Interviewer: How does an antibody grip a site where greasy side chains and exposed strand backbone lie among charged and polar residues? That is the problem on this DUF1108 family protein from Staphylococcus aureus.

The target sequence is: MLIETIATGSSGFNVDGFDFQLRVKKRAYSVEIVVLDHEGNSIDGLLVSDENDLYTALDILKQSIYEWIENNTDEQDRLINLVMKW

The starting Fv is: VH: EVQLVESGAEVKKPGSSVKVSCKASGGSLNDFGITWVRQAPGQGLEWVGGFIFIDDTPNYAQKFQGRVTITADESTSTAYMELTSLTSEDTAVYYCARSEIDSILYFDPWGQGTLVTVSS VL: DIQLTQSPSSLSASVGDRVTITCQASQDISTGLNWYQQKPGKAPNLLIYDASIRHTGVPSRFRGSGSGTDFTFTISSLQPEDIATYYCQQFDSYPPTFGQGTRLEIK

Predicted complex (target, then binder):
């Protein structure tokens, strides 16, 4: 029997013109999910120990990203980034 | 959701033994281990033993070595902790908790605890 | 064995206060430190894993930080339901060990 599986992955992504990285570590019954800023600093992280909580955890991390943007970027940069999406 | 339910409170005489059970539901003992932590009245938490390393045998804190036996029955999803040669210093609440089967990480969830009182 | 020393041993604070509890390890444990909450008469409950990662469902007012030997647990705005004893626990080295606990009361 496989007692534990550790799978580590990361993926870069962009929200409103700002770069982030999602780091995931999966074990037999738990998942650790960490969101990092462009400098590799942790913004937020959650341990999911019940698979039924996975979507809740992802929604919480999404909110953390938007709060980070609001608190760590200035209003002019946010406006410029929105325009650049056109 | 995994839940852990422990056996009822015990009152024991010095020199006797106690065996506490911990039944898991909502998951399989194939996927996780059960660890044991105790708490004397008004005191902190103390690790007793459990499956911390990959070797198919439980590990015990040194102070319990020779007095504690931790076992599990996968067919009933129940783990057991037996402590022998009891003294009044063994009076405590004994918790079981889920752990990773092969590594030291974290303990979650916990059982409700089993009070073991050793008195003469 | 790795000794964990929490400070303070007890404290009282008002609702809305920022609360800080520290845990010092007797040797470098990297980020291998967890925080638990134990409410009176209940089993411990995992709050923070690996220094800074919240268990899902734990309110965001609970935060952890640190690495090496010095770790901090913070409640950003104390709520009445946060009355509890808080424990740190290391998992870097066998055997796992706990801090002595910090009892938090509401004024």
């Amino acid at each position: 029997m496989l007692i534990e599986t550790i799978a580590t992955g990361s993926s870069g992504f962009n929200v409103d013109g700002f770069d982030f990285q999602l780091r995931v570590k999966k074990r037999a019954y738990s998942v650790e999910i960490v969101v990092l800023d462009h400098e590799g600093n942790s913004i937020d992280g959650l341990l999911v120990s019940d698979e039924n909580d996975l979507y809740t955890a992802l929604d919480i991390l999404k909110q953390s990203i938007y709060e980070w943007i609001e608190n760590n970027t200035d209003e002019q940069d946010r406006l410029i980034n929105l325009v650049m999406k056109w | 959701e995994v839940q852990l339910v422990e056996s009822g409170a015990e009152v024991k005489k010095p020199g006797s033994s106690v065996k506490v059970s911990c039944k898991a539901s909502g998951g399989s003992l194939n996927d996780f281990g059960i660890t044991w932590v105790r708490q004397a009245p008004g005191q902190g938490l103390e690790w007793v033993g459990g499956f911390i390393f990959i070797d198919d045998t439980p590990n015990y804190a040194q102070k319990f070595q020779g007095r504690v036996t931790i076992t599990a029955d996968e067919s009933t999803s129940t783990a057991y902790m037996e402590l022998t040669s009891l003294t009044s210093e063994d009076t405590a609440v004994y918790y079981c908790a889920r752990s990773e089967i092969d590594s030291i990480l974290y303990f979650d969830p916990w059982g409700q605890g089993t009070l073991v009182t050793v008195s003469s | 064995d790795i000794q964990l020393t929490q400070s303070p041993s007890s404290l009282s604070a008002s609702v809305g206060d920022r609360v800080t509890i520290t845990c010092q390890a007797s040797q470098d444990i990297s980020t291998g430190l967890n925080w638990y909450q134990q409410k009176p008469g209940k089993a411990p409950n995992l709050l923070i894993y690996d220094a800074s990662i919240r268990h899902t469902g734990v309110p965001s007012r609970f935060r952890g930080s640190g690495s090496g030997t010095d770790f901090t647990f913070t409640i950003s705005s104390l709520q009445p339901e946060d009355i509890a004893t808080y424990y740190c626990q290391q998992f870097d080295s066998y055997p796992p060990t706990f801090g002595q606990g910090t009892r938090l009361e509401i004024k």

Designer: All structures and binding outcomes here are computed, not measured. Numbering runs sequentially along each chain, without an antibody scheme.

Interviewer: What does heavy-chain Y106→F + light-chain H55→L do?

Designer: The tyrosine touches target Y29 and L47, hydrogen-bonding to Y29; the histidine touches target L47 and bonds to S49. Computed binding goes up, so both substitutions stay. Those hydrogen bonds disappear, but the packing remains, and phenylalanine adds target S30. Nonpolar groups may suit the surroundings of target L47, though neither substitution can be credited alone.

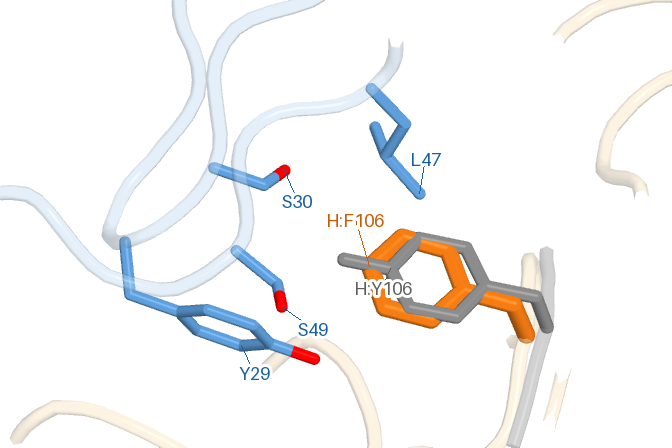
Heavy-chain Y106→F, old side chain gray and new orange, with target Y29, S30, L47 and S49 in blue. Throughout, dashed lines are the polar contacts of just the one model drawn; only those that persist from model to model count as bonds in the text.

Interviewer: And light-chain T56→D?

Designer: Threonine hydrogen-bonds to the backbone of target L47 and touches D53 and A57. The design ranks far lower than the best design so far. Aspartate keeps only the backbone-to-backbone bond and sits near target D53, and the pose shifts, suggesting charge repulsion.

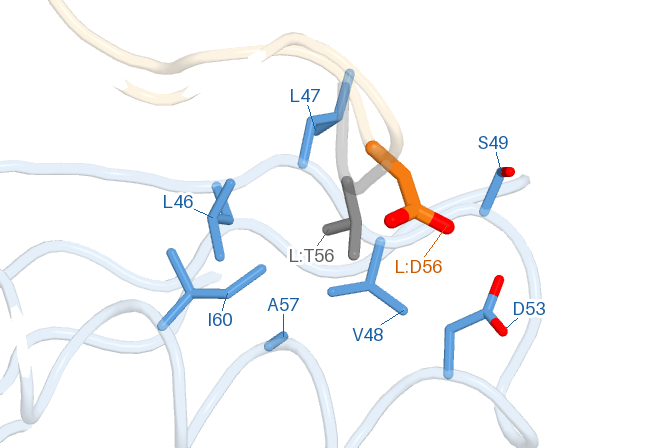
Light-chain T56→D with target L47, D53 and A57.

Interviewer: What about light-chain Y49→L?

Designer: This framework tyrosine rests against target L47. By the model, the variant is far less likely to bind. No reliable pose emerges, so I can only infer that leucine cannot replace the ring's broad surface.

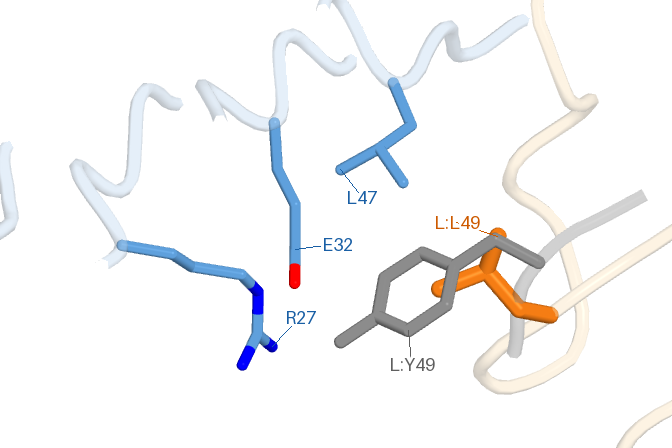
Light-chain Y49→L with target R27, E32 and L47.

Interviewer: How does heavy-chain R98→I + S99→G fare?

Designer: In CDR-H3, arginine touches target Y29 and bonds to the S49 backbone, while serine grazes Y29. The ranking hardly moves, and neither is kept. Isoleucine retains the packing without the bond, and glycine still grazes. New hydrogen bonds to target Y29 from elsewhere in the loop may compensate.

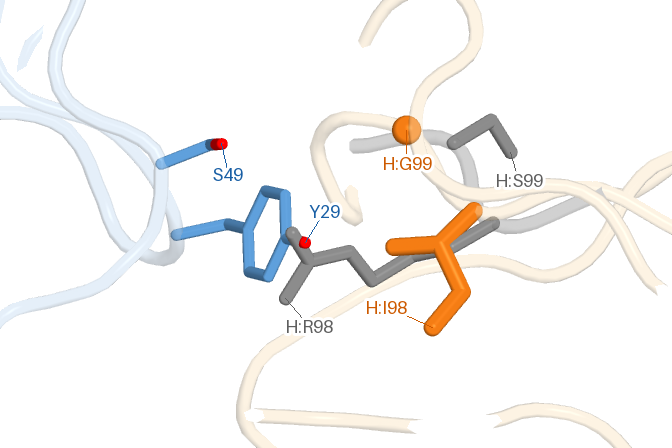
Heavy-chain R98→I + S99→G with target Y29 and S49.

Interviewer: And heavy-chain F106→L + light-chain T56→R?

Designer: Phenylalanine lies against target Y29, S30 and L47, and threonine holds the L47 backbone. The modelled interaction gets weaker. Arginine forms a salt bridge with target D53, but the backbone bonds vanish, leucine finds no lasting contact, and the pose moves. The charge pair apparently cannot repay those losses; either substitution could be responsible.

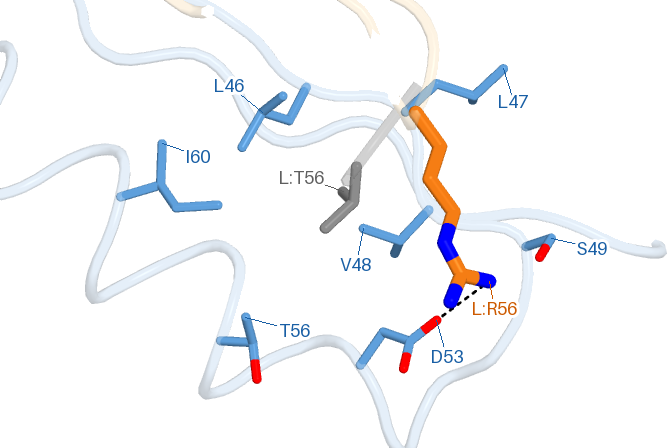
Light-chain T56→R with target L47, S49 and D53.

Interviewer: What happens with heavy-chain D108→E?

Designer: This CDR-H3 aspartate hydrogen-bonds to target S49. The design ranks higher and becomes the best design so far. Glutamate keeps the bond, while heavy-chain F53 gains contact with target L2 and heavy-chain E100 bonds to the target A28 backbone. Extra reach may let the loops settle more comfortably.

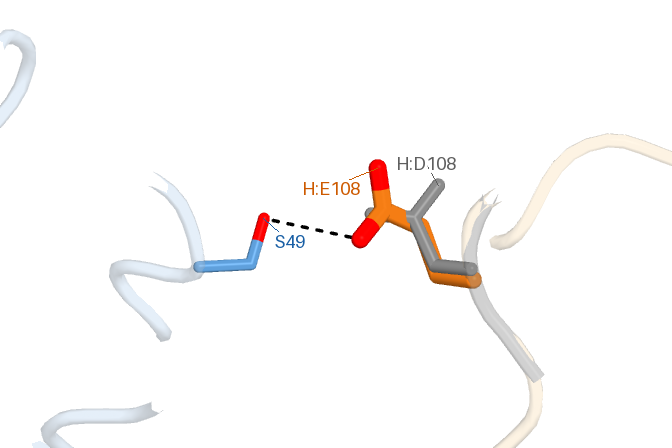
Heavy-chain D108→E with target S49.

Interviewer: And heavy-chain E100→K?

Designer: This CDR-H3 glutamate lies against target R27 and Y29, bonding to the A28 and S30 backbone and the S30 side chain. Computed binding drops sharply, with no dependable pose. Lysine cannot accept hydrogen bonds as glutamate does and brings positive charge toward target R27, both plausible causes.

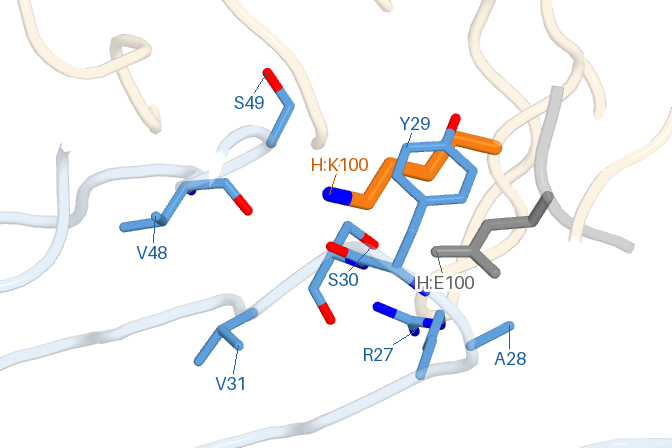
Heavy-chain E100→K, overlaid on the earlier pose, with target R27, A28, Y29 and S30.

Interviewer: What of heavy-chain S99→T + light-chain Y49→F?

Designer: Serine skims target Y29, and tyrosine meets target L47. This design ranks better, and both substitutions carry forward. The new residues make the same contacts, leaving the gain unexplained, though the tyrosine hydroxyl appears dispensable.

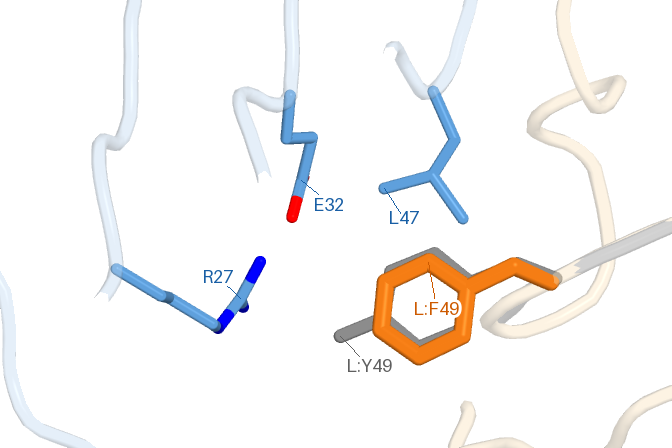
Light-chain Y49→F with target R27, E32 and L47.

Interviewer: How about heavy-chain D102→Y + light-chain S30→N?

Designer: The CDR-H3 aspartate now hydrogen-bonds to target T5; the CDR-L1 serine has no stable target contact. Computed binding stays about level, so neither is adopted. Tyrosine lies along target I3, E4 and T5, perhaps an even trade for the bond, and asparagine remains unengaged.

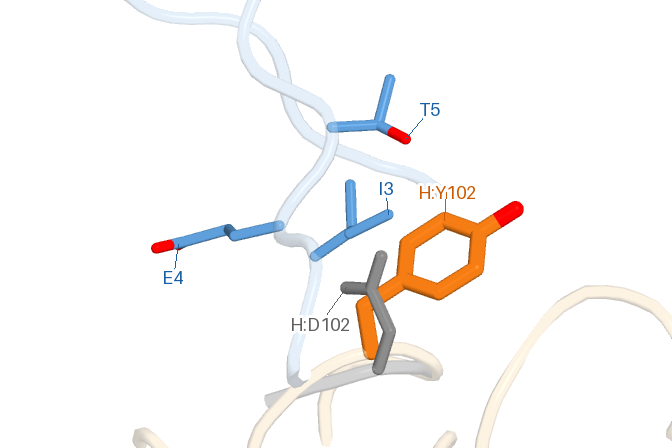
Heavy-chain D102→Y with target I3, E4 and T5.

Interviewer: And heavy-chain D102→Y + light-chain Y94→L?

Designer: The aspartate bonds to target T5, and the CDR-L3 tyrosine touches target L2. The ranking is similar, and the pair is set aside. The new tyrosine rests on target T5, while leucine loses target L2, suggesting that contact matters little.

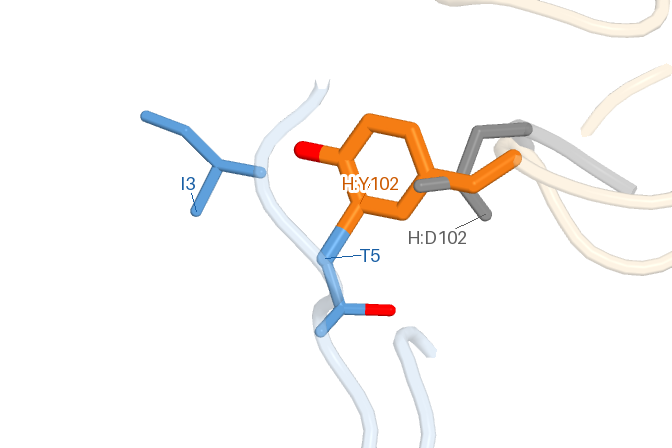
Heavy-chain D102→Y with target I3 and T5.

Interviewer: What comes of heavy-chain F32→W + I104→M?

Designer: The CDR-H1 phenylalanine touches target Y29; the CDR-H3 isoleucine has no consistent partner. The modelled interaction is essentially unchanged, and neither stays. Tryptophan meets the same tyrosine and methionine finds nothing steady, so the larger ring seems to add little.

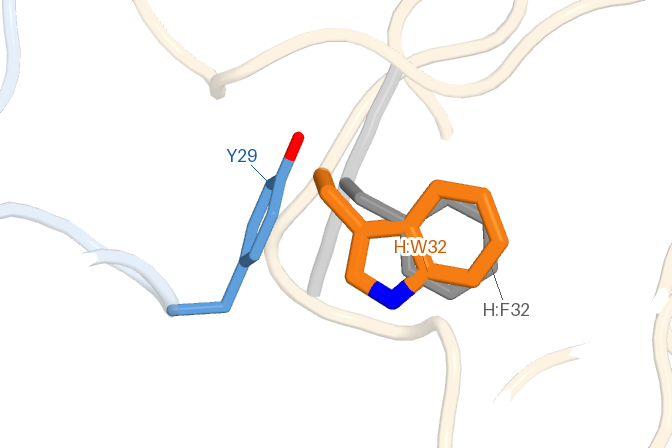
Heavy-chain F32→W with target Y29.

Interviewer: And heavy-chain D102→Y alone?

Designer: The starting contact is again the bond to target T5. The design ranks about the same, so aspartate remains. Tyrosine now touches target I3. Its varying contacts across designs suggest it has no defined pocket.

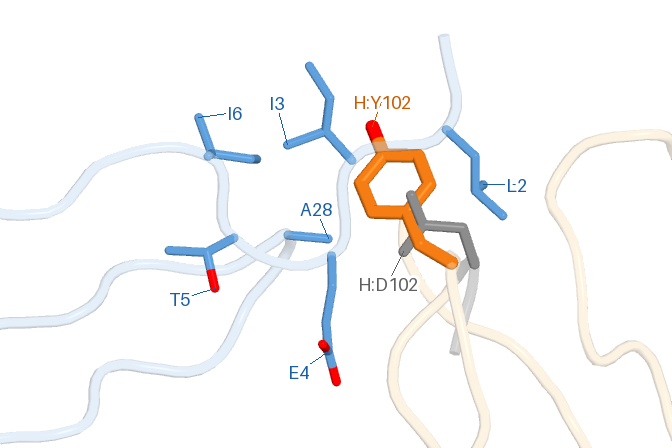
Heavy-chain D102→Y with target L2, I3, E4 and T5.

Interviewer: What about light-chain L55→I + Y94→E?

Designer: The CDR-L2 leucine contacts target L47, and the tyrosine target L2. Computed binding goes down. Isoleucine still reaches target L47, while glutamate makes no lasting contact. Isoleucine's branching might fit less well, but the contacts cannot settle which substitution is responsible.

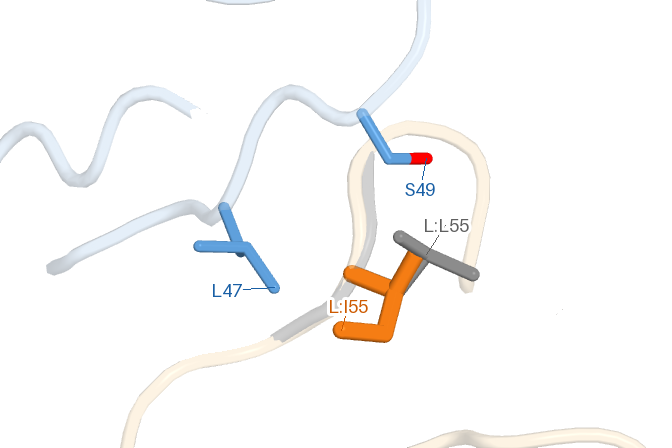
Light-chain L55→I with target L47 and S49.

Interviewer: And light-chain I53→V + Y94→D?

Designer: The CDR-L2 isoleucine spans target E32, V34, G45, L46 and L47, and the tyrosine meets target L2. The ranking barely changes, so the best design so far stands. Valine gives up only target V34, and aspartate lets go of target L2. Both contacts seem expendable.

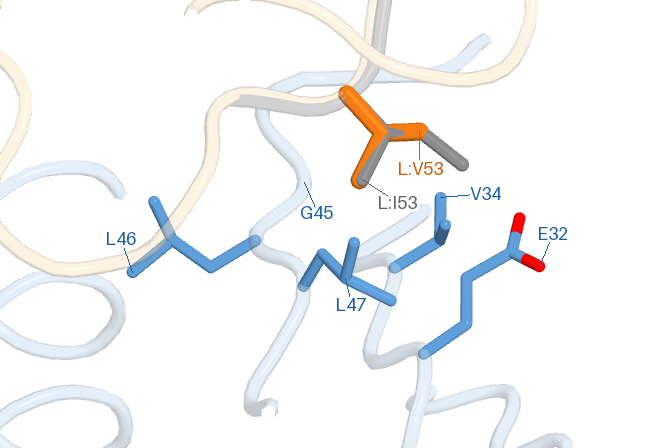
Light-chain I53→V with target E32, V34, G45, L46 and L47.

Interviewer: How does heavy-chain E100→L + light-chain Y94→I do?

Designer: Glutamate bonds to target A28 and S30, while tyrosine touches target L2. The design ranks far worse. Leucine only brushes target Y29 and S30, isoleucine is disengaged, and neighbouring CDR-H3 residues lose packing against target A28 and Y29. I suspect the missing carboxylate, though this pair does not isolate it.

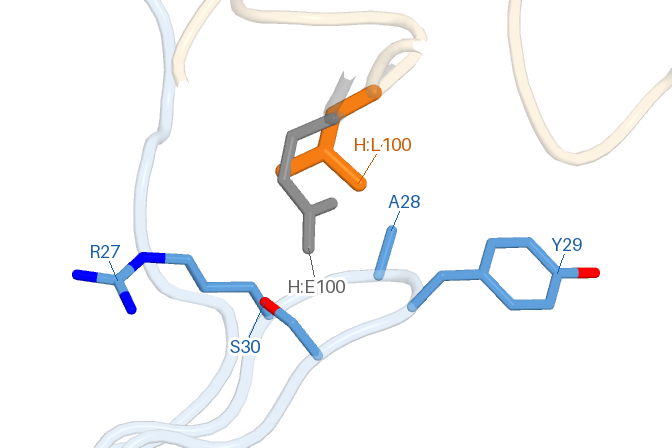
Heavy-chain E100→L with target R27, A28, Y29 and S30.

Interviewer: And heavy-chain E100→S?

Designer: Glutamate holds the target loop from R27 to S30. The modelled interaction gets much weaker. Serine makes no persistent contact, and heavy-chain I101 loses target A28. Polarity alone seems insufficient without glutamate's reach and charge.

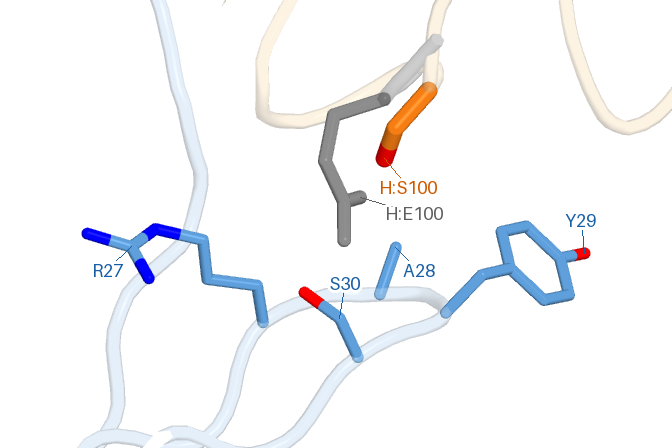
Heavy-chain E100→S with target R27, A28, Y29 and S30.

Interviewer: Which design is best overall?

Designer: It combines heavy-chain S99→T + Y106→F + D108→E with light-chain Y49→F + H55→L. It ranks far higher than the start, and its interface is predicted with confidence.

Its sequence is: VH: EVQLVESGAEVKKPGSSVKVSCKASGGSLNDFGITWVRQAPGQGLEWVGGFIFIDDTPNYAQKFQGRVTITADESTSTAYMELTSLTSEDTAVYYCARTEIDSILFFEPWGQGTLVTVSS VL: DIQLTQSPSSLSASVGDRVTITCQASQDISTGLNWYQQKPGKAPNLLIFDASIRLTGVPSRFRGSGSGTDFTFTISSLQPEDIATYYCQQFDSYPPTFGQGTRLEIK

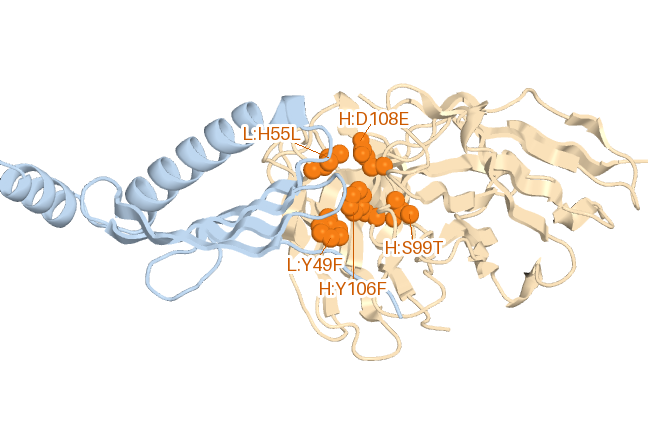
The final complex, target pale blue and binder pale orange, with side chains that differ from the start as orange spheres.

Interviewer: So what does this target want from a binder?

Designer: The predictions favor glutamate at heavy-chain 100 to hydrogen-bond with target A28 and S30, and another at heavy-chain 108 for target S49. Around target L47 they favor nonpolar packing, with phenylalanine at heavy-chain 106 and light-chain 49 and leucine at light-chain 55, although each arrives in a paired substitution. Light-chain R54 and T56 hold the target strand's backbone, with the arginine also pairing with target D44.

They disfavor lysine, serine and probably leucine at heavy-chain 100, leucine at light-chain 49, and aspartate or possibly arginine at light-chain 56. Extra aromatic bulk at heavy-chain 32 or 102 brings no predicted gain.